Substitutions in a minibinder directed at ClpS

The target was the ATP-dependent Clp protease adapter protein ClpS from Rubellimicrobium.

Target sequence: MTGQAHIMADRPGRDKDGGTGVKLETRTKTQRPPLYKVLILNDDYTPMEFVVHVLERFFGLSHAQAFDLMLTVHKKGLAVVGVYSYEIAETKVALVMDFAQRHQHPLQCTMEKECRPGAAP

Starting sequence of the 68-residue binder: DMMDKFRKLSKKYLEEKLSAKEIVKKMKEEFAAEMDEDMRKMFDNVEKNMDEPLEALMGIYKYLAALQ

Modelled complex:
């Protein structure tokens, strides 16, 4: 998936697109790869200190940033803790879920596609 | 309001790397106008039992959130 691409495949019968218009079309609908929000959800059992620790360890937040974001999770029920490529978001979710499960906390971490105005699937 | 003040102070104190005891002392000063016997007991309990800055702030938060 080159984001630029003009490829000049030199095969008989093709000179500009590489054989299928879908992969070679320059469409302006999505000029960037999709990004994914990572979210932490509130629950009544995970200690607040553990949530702060997760935010510091896996999302690189300072004490102050992590505490403040944890308060948002508690007040609003969830918070976006970062926005990443699909692969990085998936890795962050998996690491947090594994860490919480190993510490026997029901903390939920999930991801969702960031929908931008004008973006189409 | 009281929760907004708490959040601003908490961020400031954590950035300043204050100890749990100093945080409680400063919070008591900032909430002196609102102080009643229950809030003083809460602060005293936090100061006695919470050795880490984040623990102290969480204890104060839980009390203030319950007042809403």
């Amino acid at each position: 998936m080159t984001g630029q691409a003009h490829i000049m495949a030199d095969r008989p019968g093709r000179d500009k697109d590489g054989g299928t218009g879908v992969k070679l079309e320059t469409r302006t609908k999505t000029q960037r790869p999709p990004l994914y929000k990572v979210l932490i959800l509130n629950d009544d059992y995970t200690p607040m200190e553990f949530v702060v620790h997760v935010l510091e360890r896996f999302f690189g937040l300072s004490h102050a940033q992590a505490f403040d974001l944890m308060l948002t999770v508690h007040k609003k029920g969830l918070a976006v803790v970062g926005v990443y490529s699909y692969e990085i978001a998936e890795t962050k979710v998996a690491l947090v879920m594994d860490f919480a499960q190993r510490h026997q906390h029901p903390l939920q971490c999930t991801m969702e596609k960031e929908c931008r105005p004008g973006a189409a699937p | 309001d009281m929760m907004d003040k708490f959040r601003k102070l908490s961020k400031k104190y954590l950035e300043e790397k204050l100890s749990a005891k100093e945080i409680v002392k400063k919070m008591k000063e900032e909430f002196a106008a609102e102080m009643d016997e229950d809030m003083r007991k809460m602060f005293d309990n936090v100061e006695k039992n919470m050795d880490e800055p984040l623990e102290a702030l969480m204890g104060i938060y839980k009390y203030l959130a319950a007042l809403q």

All structures and binding outcomes given here are computed predictions, with no experimental measurement behind them.

(1) L54V was made in the starting binder, which served as the first incumbent, the best design so far. Leu54, in the binder's fourth helix, lay against Val52, His63 and Phe67 of the target. Predicted binding after L54V was much weaker, and the incumbent was kept. The variant could not be placed on the target with confidence. Valine is hydrophobic like leucine, but it is shorter and branches close to the backbone, so it probably could not fill the same space.

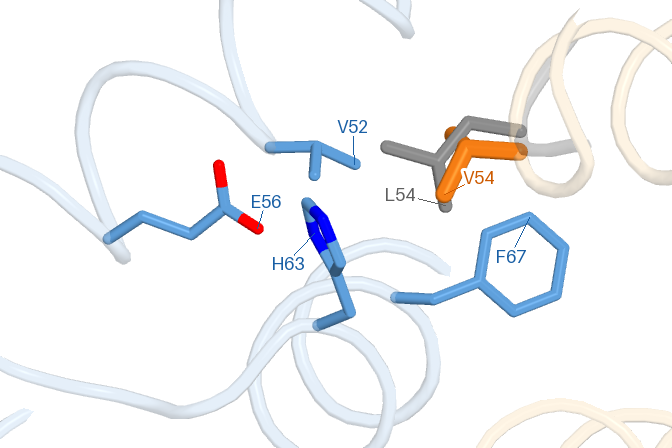
L54V beside target Val52, Glu56, His63 and Phe67, with the old side chain in gray, the new one in orange and the target's residues in blue. In every panel, a dashed line is a polar contact in that particular model; some don't hold up in repeat predictions, and the text doesn't count them.

(2) L14N altered the binder's first helix, where Leu14 rested on the target's His63, Ala64 and Phe67. The computed change in binding for L14N was a large decrease, and the substitution was discarded. No reliable complex emerged. Asparagine approaches leucine in size but ends in a polar amide, which would be expected to make a poor partner for an alanine methyl group and a phenyl ring.

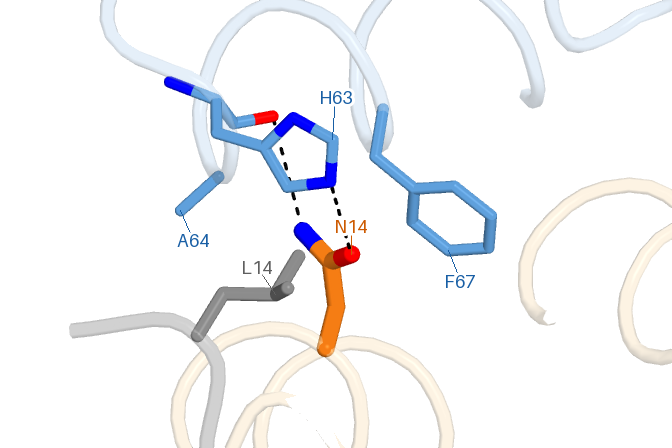
L14N with His63, Ala64 and Phe67 of the target.

(3) R7K/M58A changed both contacting helices. Binder Arg7 formed a salt bridge with target Asp68, hydrogen-bonded to that residue's backbone and to Thr72, and leaned on Leu71. Binder Met58 lay across the target's Met48, Glu49 and Phe67. R7K/M58A was expected to weaken binding greatly and was not retained. The binding mode became uncertain. Lysine keeps the charge of arginine but offers fewer hydrogen-bonding options, while alanine removes most of the methionine side chain. Either loss could have been responsible.

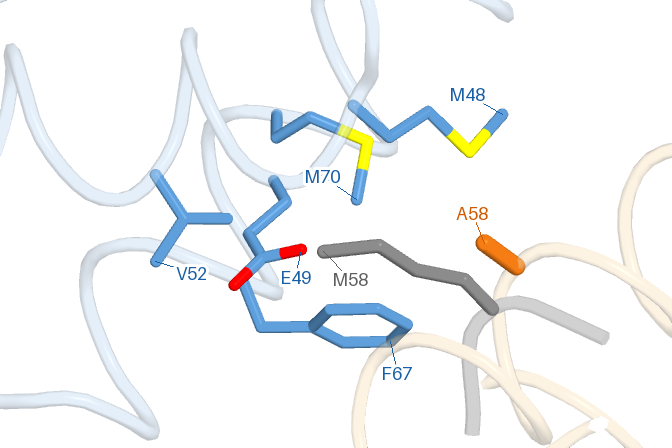
M58A with target residues Met48, Glu49, Val52, Phe67 and Met70.

(4) L54E put an acidic side chain in place of the binder leucine that touched target Val52, His63 and Phe67. Modelled binding after L54E was far weaker, so the starting binder remained the incumbent. The variant had no dependable position on the target. With the surrounding binder residues unchanged, a carboxylate may have been hard to accommodate against this largely nonpolar patch, particularly with the target's Glu56 nearby.

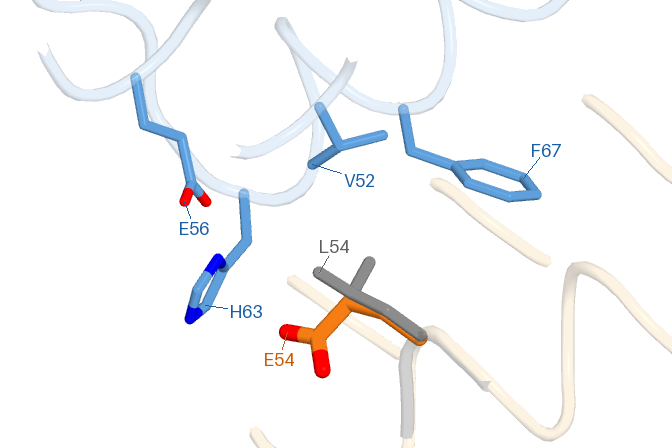
L54E, overlaid on the earlier design's pose, near target Val52, Glu56, His63 and Phe67.

(5) L14I/M58E replaced binder Leu14, which met target His63, Ala64 and Phe67, and binder Met58, which met target Met48, Glu49 and Phe67. The predicted change for L14I/M58E was a steep decrease in binding, and neither substitution was kept. The complex could not be modelled with confidence. Isoleucine moves the branch of leucine toward the backbone, and glutamate would bring negative charge onto a hydrophobic surface beside the target's Glu49. Both were plausible causes, and the design did not distinguish them.

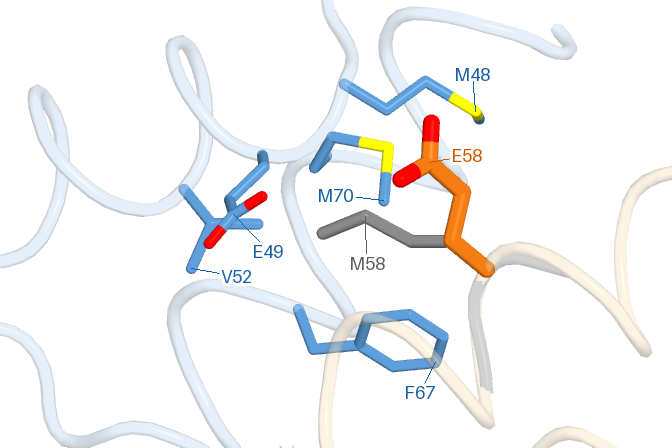
M58E, superposed on the earlier design's pose, with target Met48, Glu49, Val52, Phe67 and Met70.

(6) E55S concerned Glu55 of the binder's fourth helix, whose negative charge sat close to that of target Glu49. E55S was expected to improve binding, and this design became the incumbent. Ser55 made no persistent contact with the target. The gain therefore probably came from removing repulsion between the carboxylates, which illustrates how an interface can benefit without acquiring a new interaction.

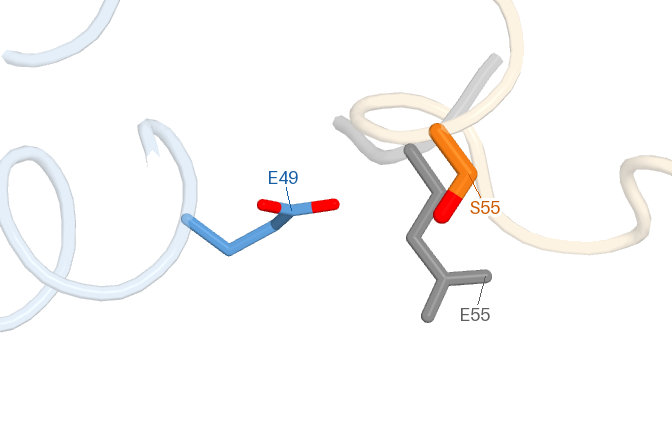
E55S and the target's Glu49.

(7) K21S/Y61F was made on the E55S background. Lys21, in the binder's second helix, had no regular contact with the target, whereas binder Tyr61 packed against target Met48, Leu71 and His74 and hydrogen-bonded to the histidine. Predicted binding after K21S/Y61F was much weaker, and the pair was rejected. Ser21 likewise stayed clear of the target, and Phe61 preserved the ring's packing without the hydrogen bond. These contacts did not readily explain so large a decline, and it could not be assigned to either substitution alone.

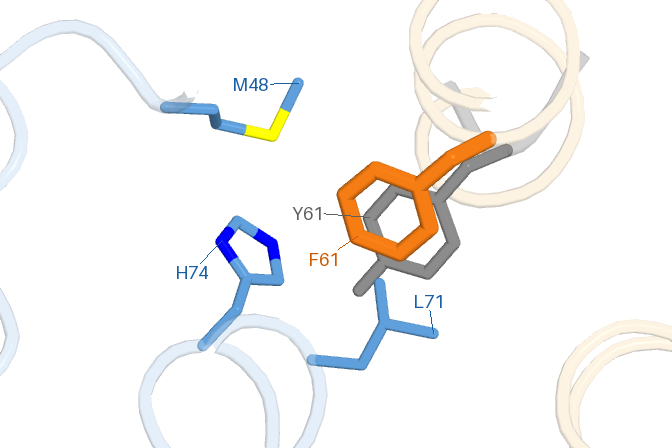
Y61F among Met48, Leu71 and His74 of the target.

(8) M3F introduced an aromatic ring near the beginning of the binder's first helix, where Met3 had made no lasting contact with the target. The computed change in binding for M3F was an increase, giving a new incumbent that carried M3F/E55S. Phe3 settled against target Leu71 and Lys75, and binder Arg7 additionally packed against target Asp68. The broad, rigid ring probably covered the leucine and the hydrocarbon portion of the lysine more consistently than a flexible methionine could, extending the interface at its edge.

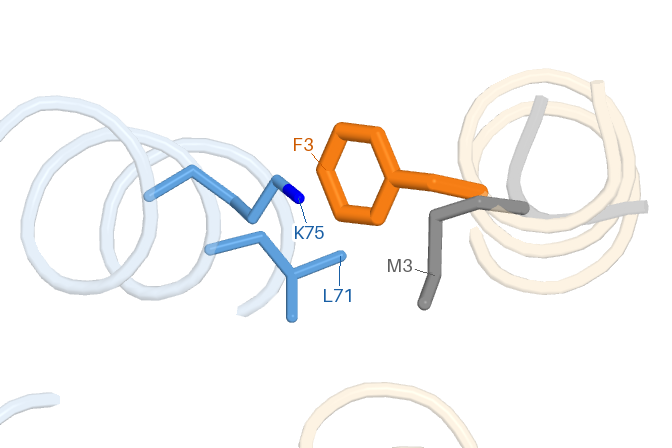
M3F with target Leu71 and Lys75.

(9) L57R/Q68M altered Leu57 of the binder's fourth helix, which touched target Phe67, and the binder's C-terminal Gln68, which in the incumbent hydrogen-bonded to target Lys75. L57R/Q68M was expected to weaken binding severely and was set aside. No trustworthy arrangement of the two proteins was obtained. Arginine would place a charge within the hydrophobic cluster around target Phe67, and methionine is a poor substitute for an amide as a hydrogen-bond acceptor. The former seemed the greater disturbance, although it was not tested separately.

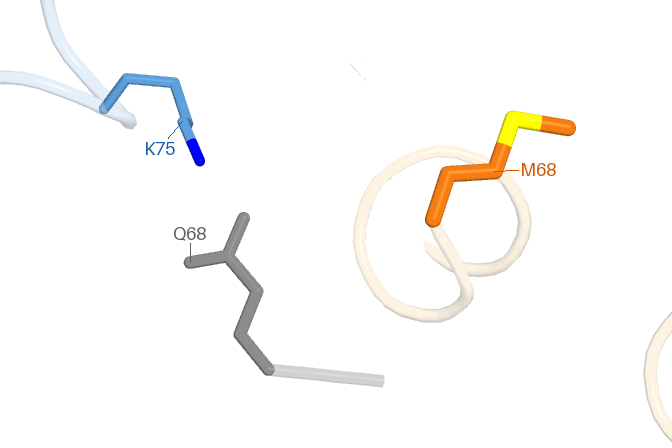
Q68M, laid onto the earlier design's pose, beside target Lys75.

(10) L14Y enlarged binder Leu14, which in the incumbent lay on the target's Ala64 and Phe67. Modelled binding after L14Y was far weaker, and leucine was retained. The variant lacked a well-defined position on the target. Although aromatic rings often pair favorably, tyrosine was probably too long and rigid for a place where the binder's helix approached the small target alanine.

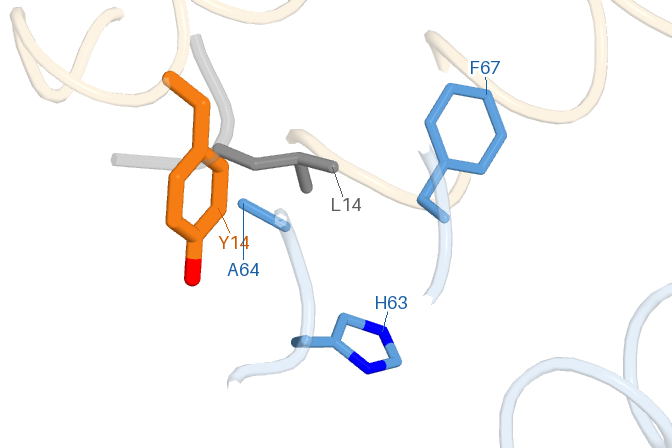
L14Y alongside target His63, Ala64 and Phe67.

(11) L14V shortened the same binder residue, again starting from its contacts with target Ala64 and Phe67. The predicted change in binding for L14V was a large decrease, leaving the incumbent in place. Val14 touched the target's His63 and Ala64 but no longer reached Phe67. Taken with the asparagine and tyrosine variants and the pair containing isoleucine, this suggested that the position required leucine's particular length and shape as well as its hydrophobicity.

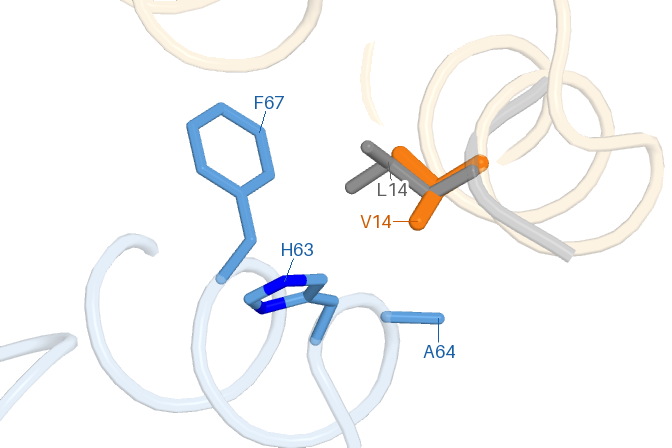
L14V with the target's His63, Ala64 and Phe67.

(12) R7Q/Y61F changed two hydrogen-bonding residues of the binder. Arg7 was salt-bridged to target Asp68, hydrogen-bonded to its backbone and to Thr72, and packed against Asp68 and Leu71. Tyr61 lay on target Met48, Leu71 and His74, with a hydrogen bond to the last. R7Q/Y61F was expected to improve binding, and both substitutions joined M3F/E55S in the incumbent. Gln7 hydrogen-bonded to the backbone and side chain of target Asp68 and to Thr72, while still touching Leu71. Phe61 kept the packing of the tyrosine. Elsewhere, binder Lys11 now packed and formed a salt bridge with target Asp68, and binder Asp4 paired with target Lys75. The compact glutamine may have let Lys11 take over the ionic role of the arginine, but neither substitution could be credited individually. Since Y61F had also appeared in design 7, its hydrogen bond was evidently dispensable in at least one setting.

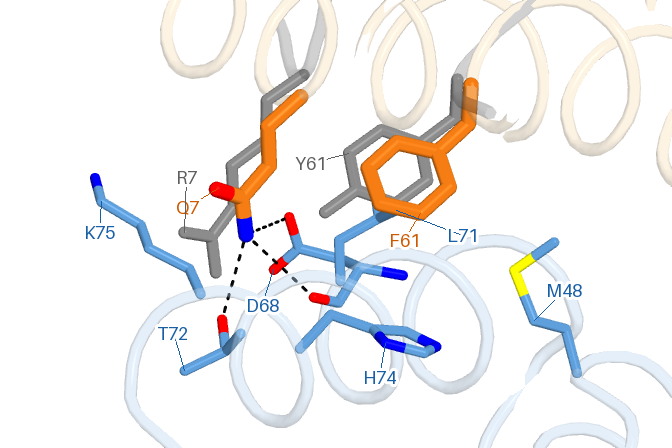
R7Q/Y61F with target Met48, Asp68, Leu71, Thr72, His74 and Lys75.

(13) F3R exchanged the binder ring that rested on target Leu71 and Lys75 for a long, positively charged side chain. Predicted binding after F3R was much weaker, and Phe3 stayed. The variant could not be docked with any certainty. Lost packing was unlikely to be the whole explanation, because the earlier Met3 had been tolerated without a steady contact. Arginine may also have been repelled by the target's Lys75.

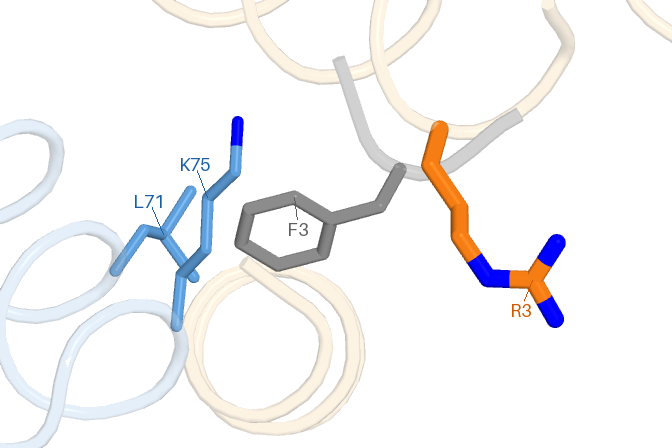
F3R, placed on the earlier design's pose, near target Leu71 and Lys75.

(14) L54E/M58W changed residues one turn apart in the binder's fourth helix. In the incumbent, Leu54 touched target His63 and Phe67, and Met58 touched target Met48, Glu49, Val52 and Phe67. The computed change in binding for L54E/M58W was essentially none, and the pair was not adopted. Glu54 kept the leucine's packing partners and added a hydrogen bond to target His63. Trp58 retained target Met48 but otherwise turned to Met70, Leu71 and His74. Binder Gln7 gained packing on target Asp68, while binder Phe6 and Ser10 lost contact with target Phe67 and binder Lys11 lost its salt bridge. The gains and losses appeared to cancel. The tryptophan may have offset the cost of L54E seen in design 4, but the incumbent had also changed in the meantime.

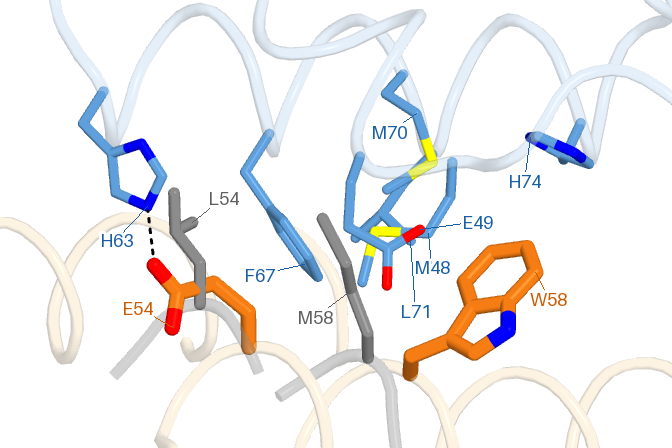
L54E/M58W with target Met48, Glu49, His63, Phe67, Met70, Leu71 and His74.

(15) L57M replaced the branched side chain of binder Leu57, which bordered target Phe67, with an unbranched one. L57M was expected to leave binding much as it was, and the incumbent stood. Met57 maintained the contact with target Phe67. Binder Glu15 also came to rest on target Ala64, and binder Lys62 formed a salt bridge with target Glu49, without any clear net benefit. A flexible hydrophobic residue of similar volume apparently served this position as well as leucine.

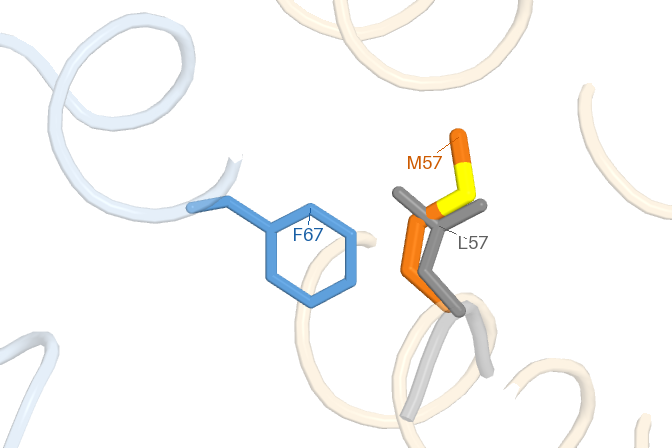
L57M next to the target's Phe67.

(16) E15I made a position in the binder's first helix hydrophobic where Glu15 had only grazed target Ala64. Modelled binding after E15I was about the same, and the substitution was not carried forward. Ile15 was in equally marginal contact with the alanine. The position probably lay too far toward the rim for a nonpolar side chain to bury useful surface.

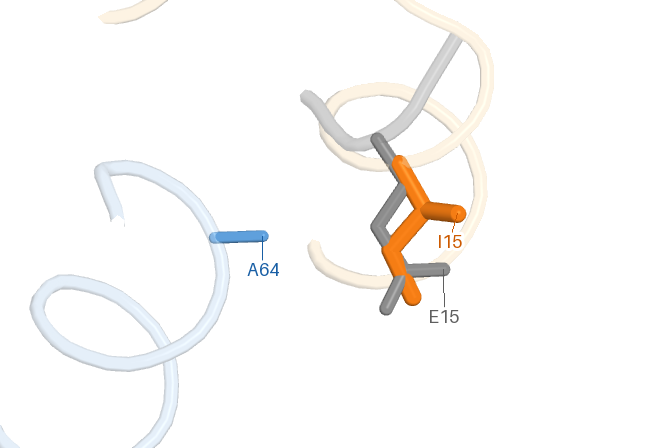
E15I and target Ala64.

(17) L54W placed the largest aromatic side chain at binder position 54, where leucine met target His63 and Phe67. The predicted change in binding for L54W was a sharp decrease, and the design was dropped. Trp54 touched target Val52 as well as His63 and Phe67, and binder Phe3 gained a contact with target His74. These added contacts did not account for the outcome. The bulky indole may have strained the fit between the helices, consistent with a site that accepted neither a smaller nor a larger hydrophobic residue.

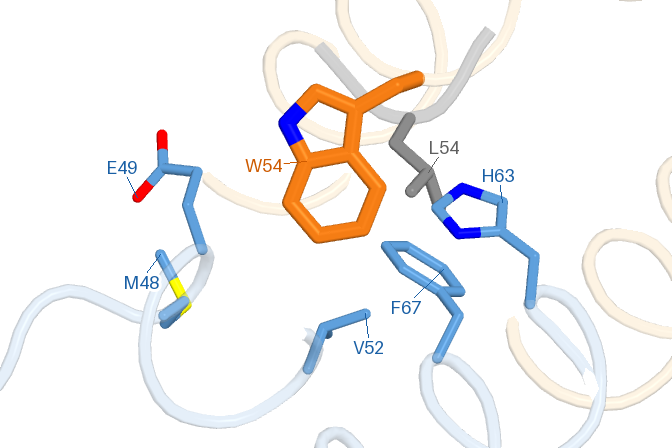
L54W with Met48, Glu49, Val52, His63 and Phe67 of the target.

(18) K11Q neutralized Lys11 of the binder's first helix, which both packed against target Asp68 and formed a salt bridge with it. K11Q was expected to weaken binding, so the lysine was kept. Gln11 preserved the packing but could not supply the ionic interaction. This supported the inference that, once binder position 7 was neutral, Lys11 provided a useful counter-charge to the target aspartate.

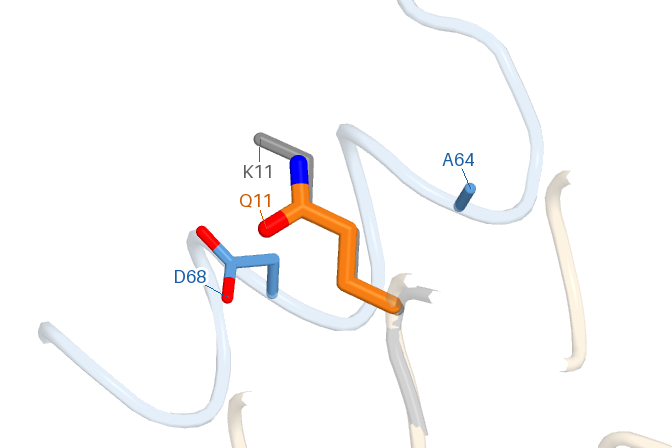
K11Q near target Ala64 and Asp68.

(19) A33G removed the methyl group of Ala33, a residue of the binder's second helix with no sustained target contact. Predicted binding after A33G was effectively unchanged, and the incumbent was retained. Gly33 also remained away from the target. Glycine can destabilize a helix, but any such effect was not apparent in the modelled interaction.

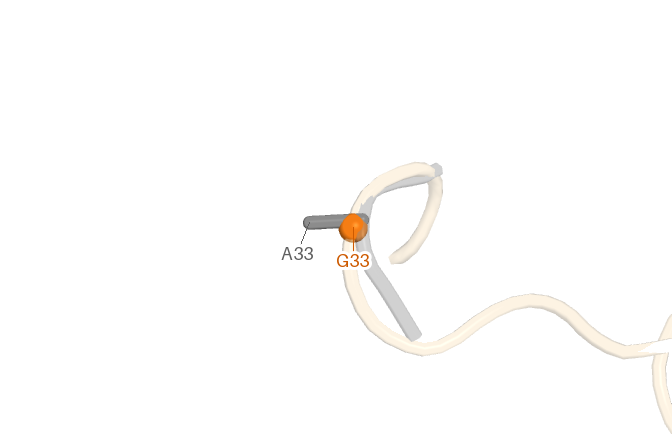
A33G, with no target residue close enough to be drawn.

The best design overall was design 12, which carried M3F/R7Q/E55S/Y61F. Its interface was modelled with confidence, and its predicted binding was far stronger than that of the starting binder.

Final binder sequence: DMFDKFQKLSKKYLEEKLSAKEIVKKMKEEFAAEMDEDMRKMFDNVEKNMDEPLSALMGIFKYLAALQ

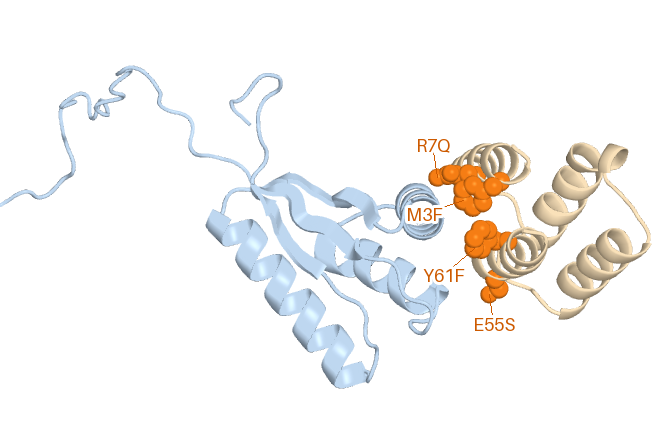
The whole final complex, with the target in pale blue, the binder in pale orange and the side chains that differ from the start as orange spheres.

Taken together, the predictions favored a binder whose first and fourth helices enclosed the target's Phe67, using Phe6, Ser10, Leu14, Leu54, Leu57 and Met58. Leucine was preferred at binder positions 14 and 54, where every single substitution caused a large predicted loss, whereas position 57 accepted methionine as well. Position 58 appeared to need a substantial hydrophobic side chain, since pairs containing alanine or glutamate fared badly and the pair containing tryptophan broke even. Aromatic rings suited the adjoining surface, with binder Phe3 on target Leu71 and Lys75, and binder Phe61 on target Met48, Leu71 and His74.

Around this core, the predictions favored complementary polar groups: an amide at binder position 7 for target Asp68 and Thr72, and a positive charge at position 11 for Asp68. Binder Asp4 also paired with target Lys75, although it was never varied. The features to avoid were an acid at binder position 55 facing target Glu49, a positive charge at position 3 facing target Lys75, and changes of size or polarity at the closely fitted leucines. Additional contacts alone did not ensure stronger predicted binding, and the substitutions at binder positions 15 and 33, at or beyond the rim, made little difference.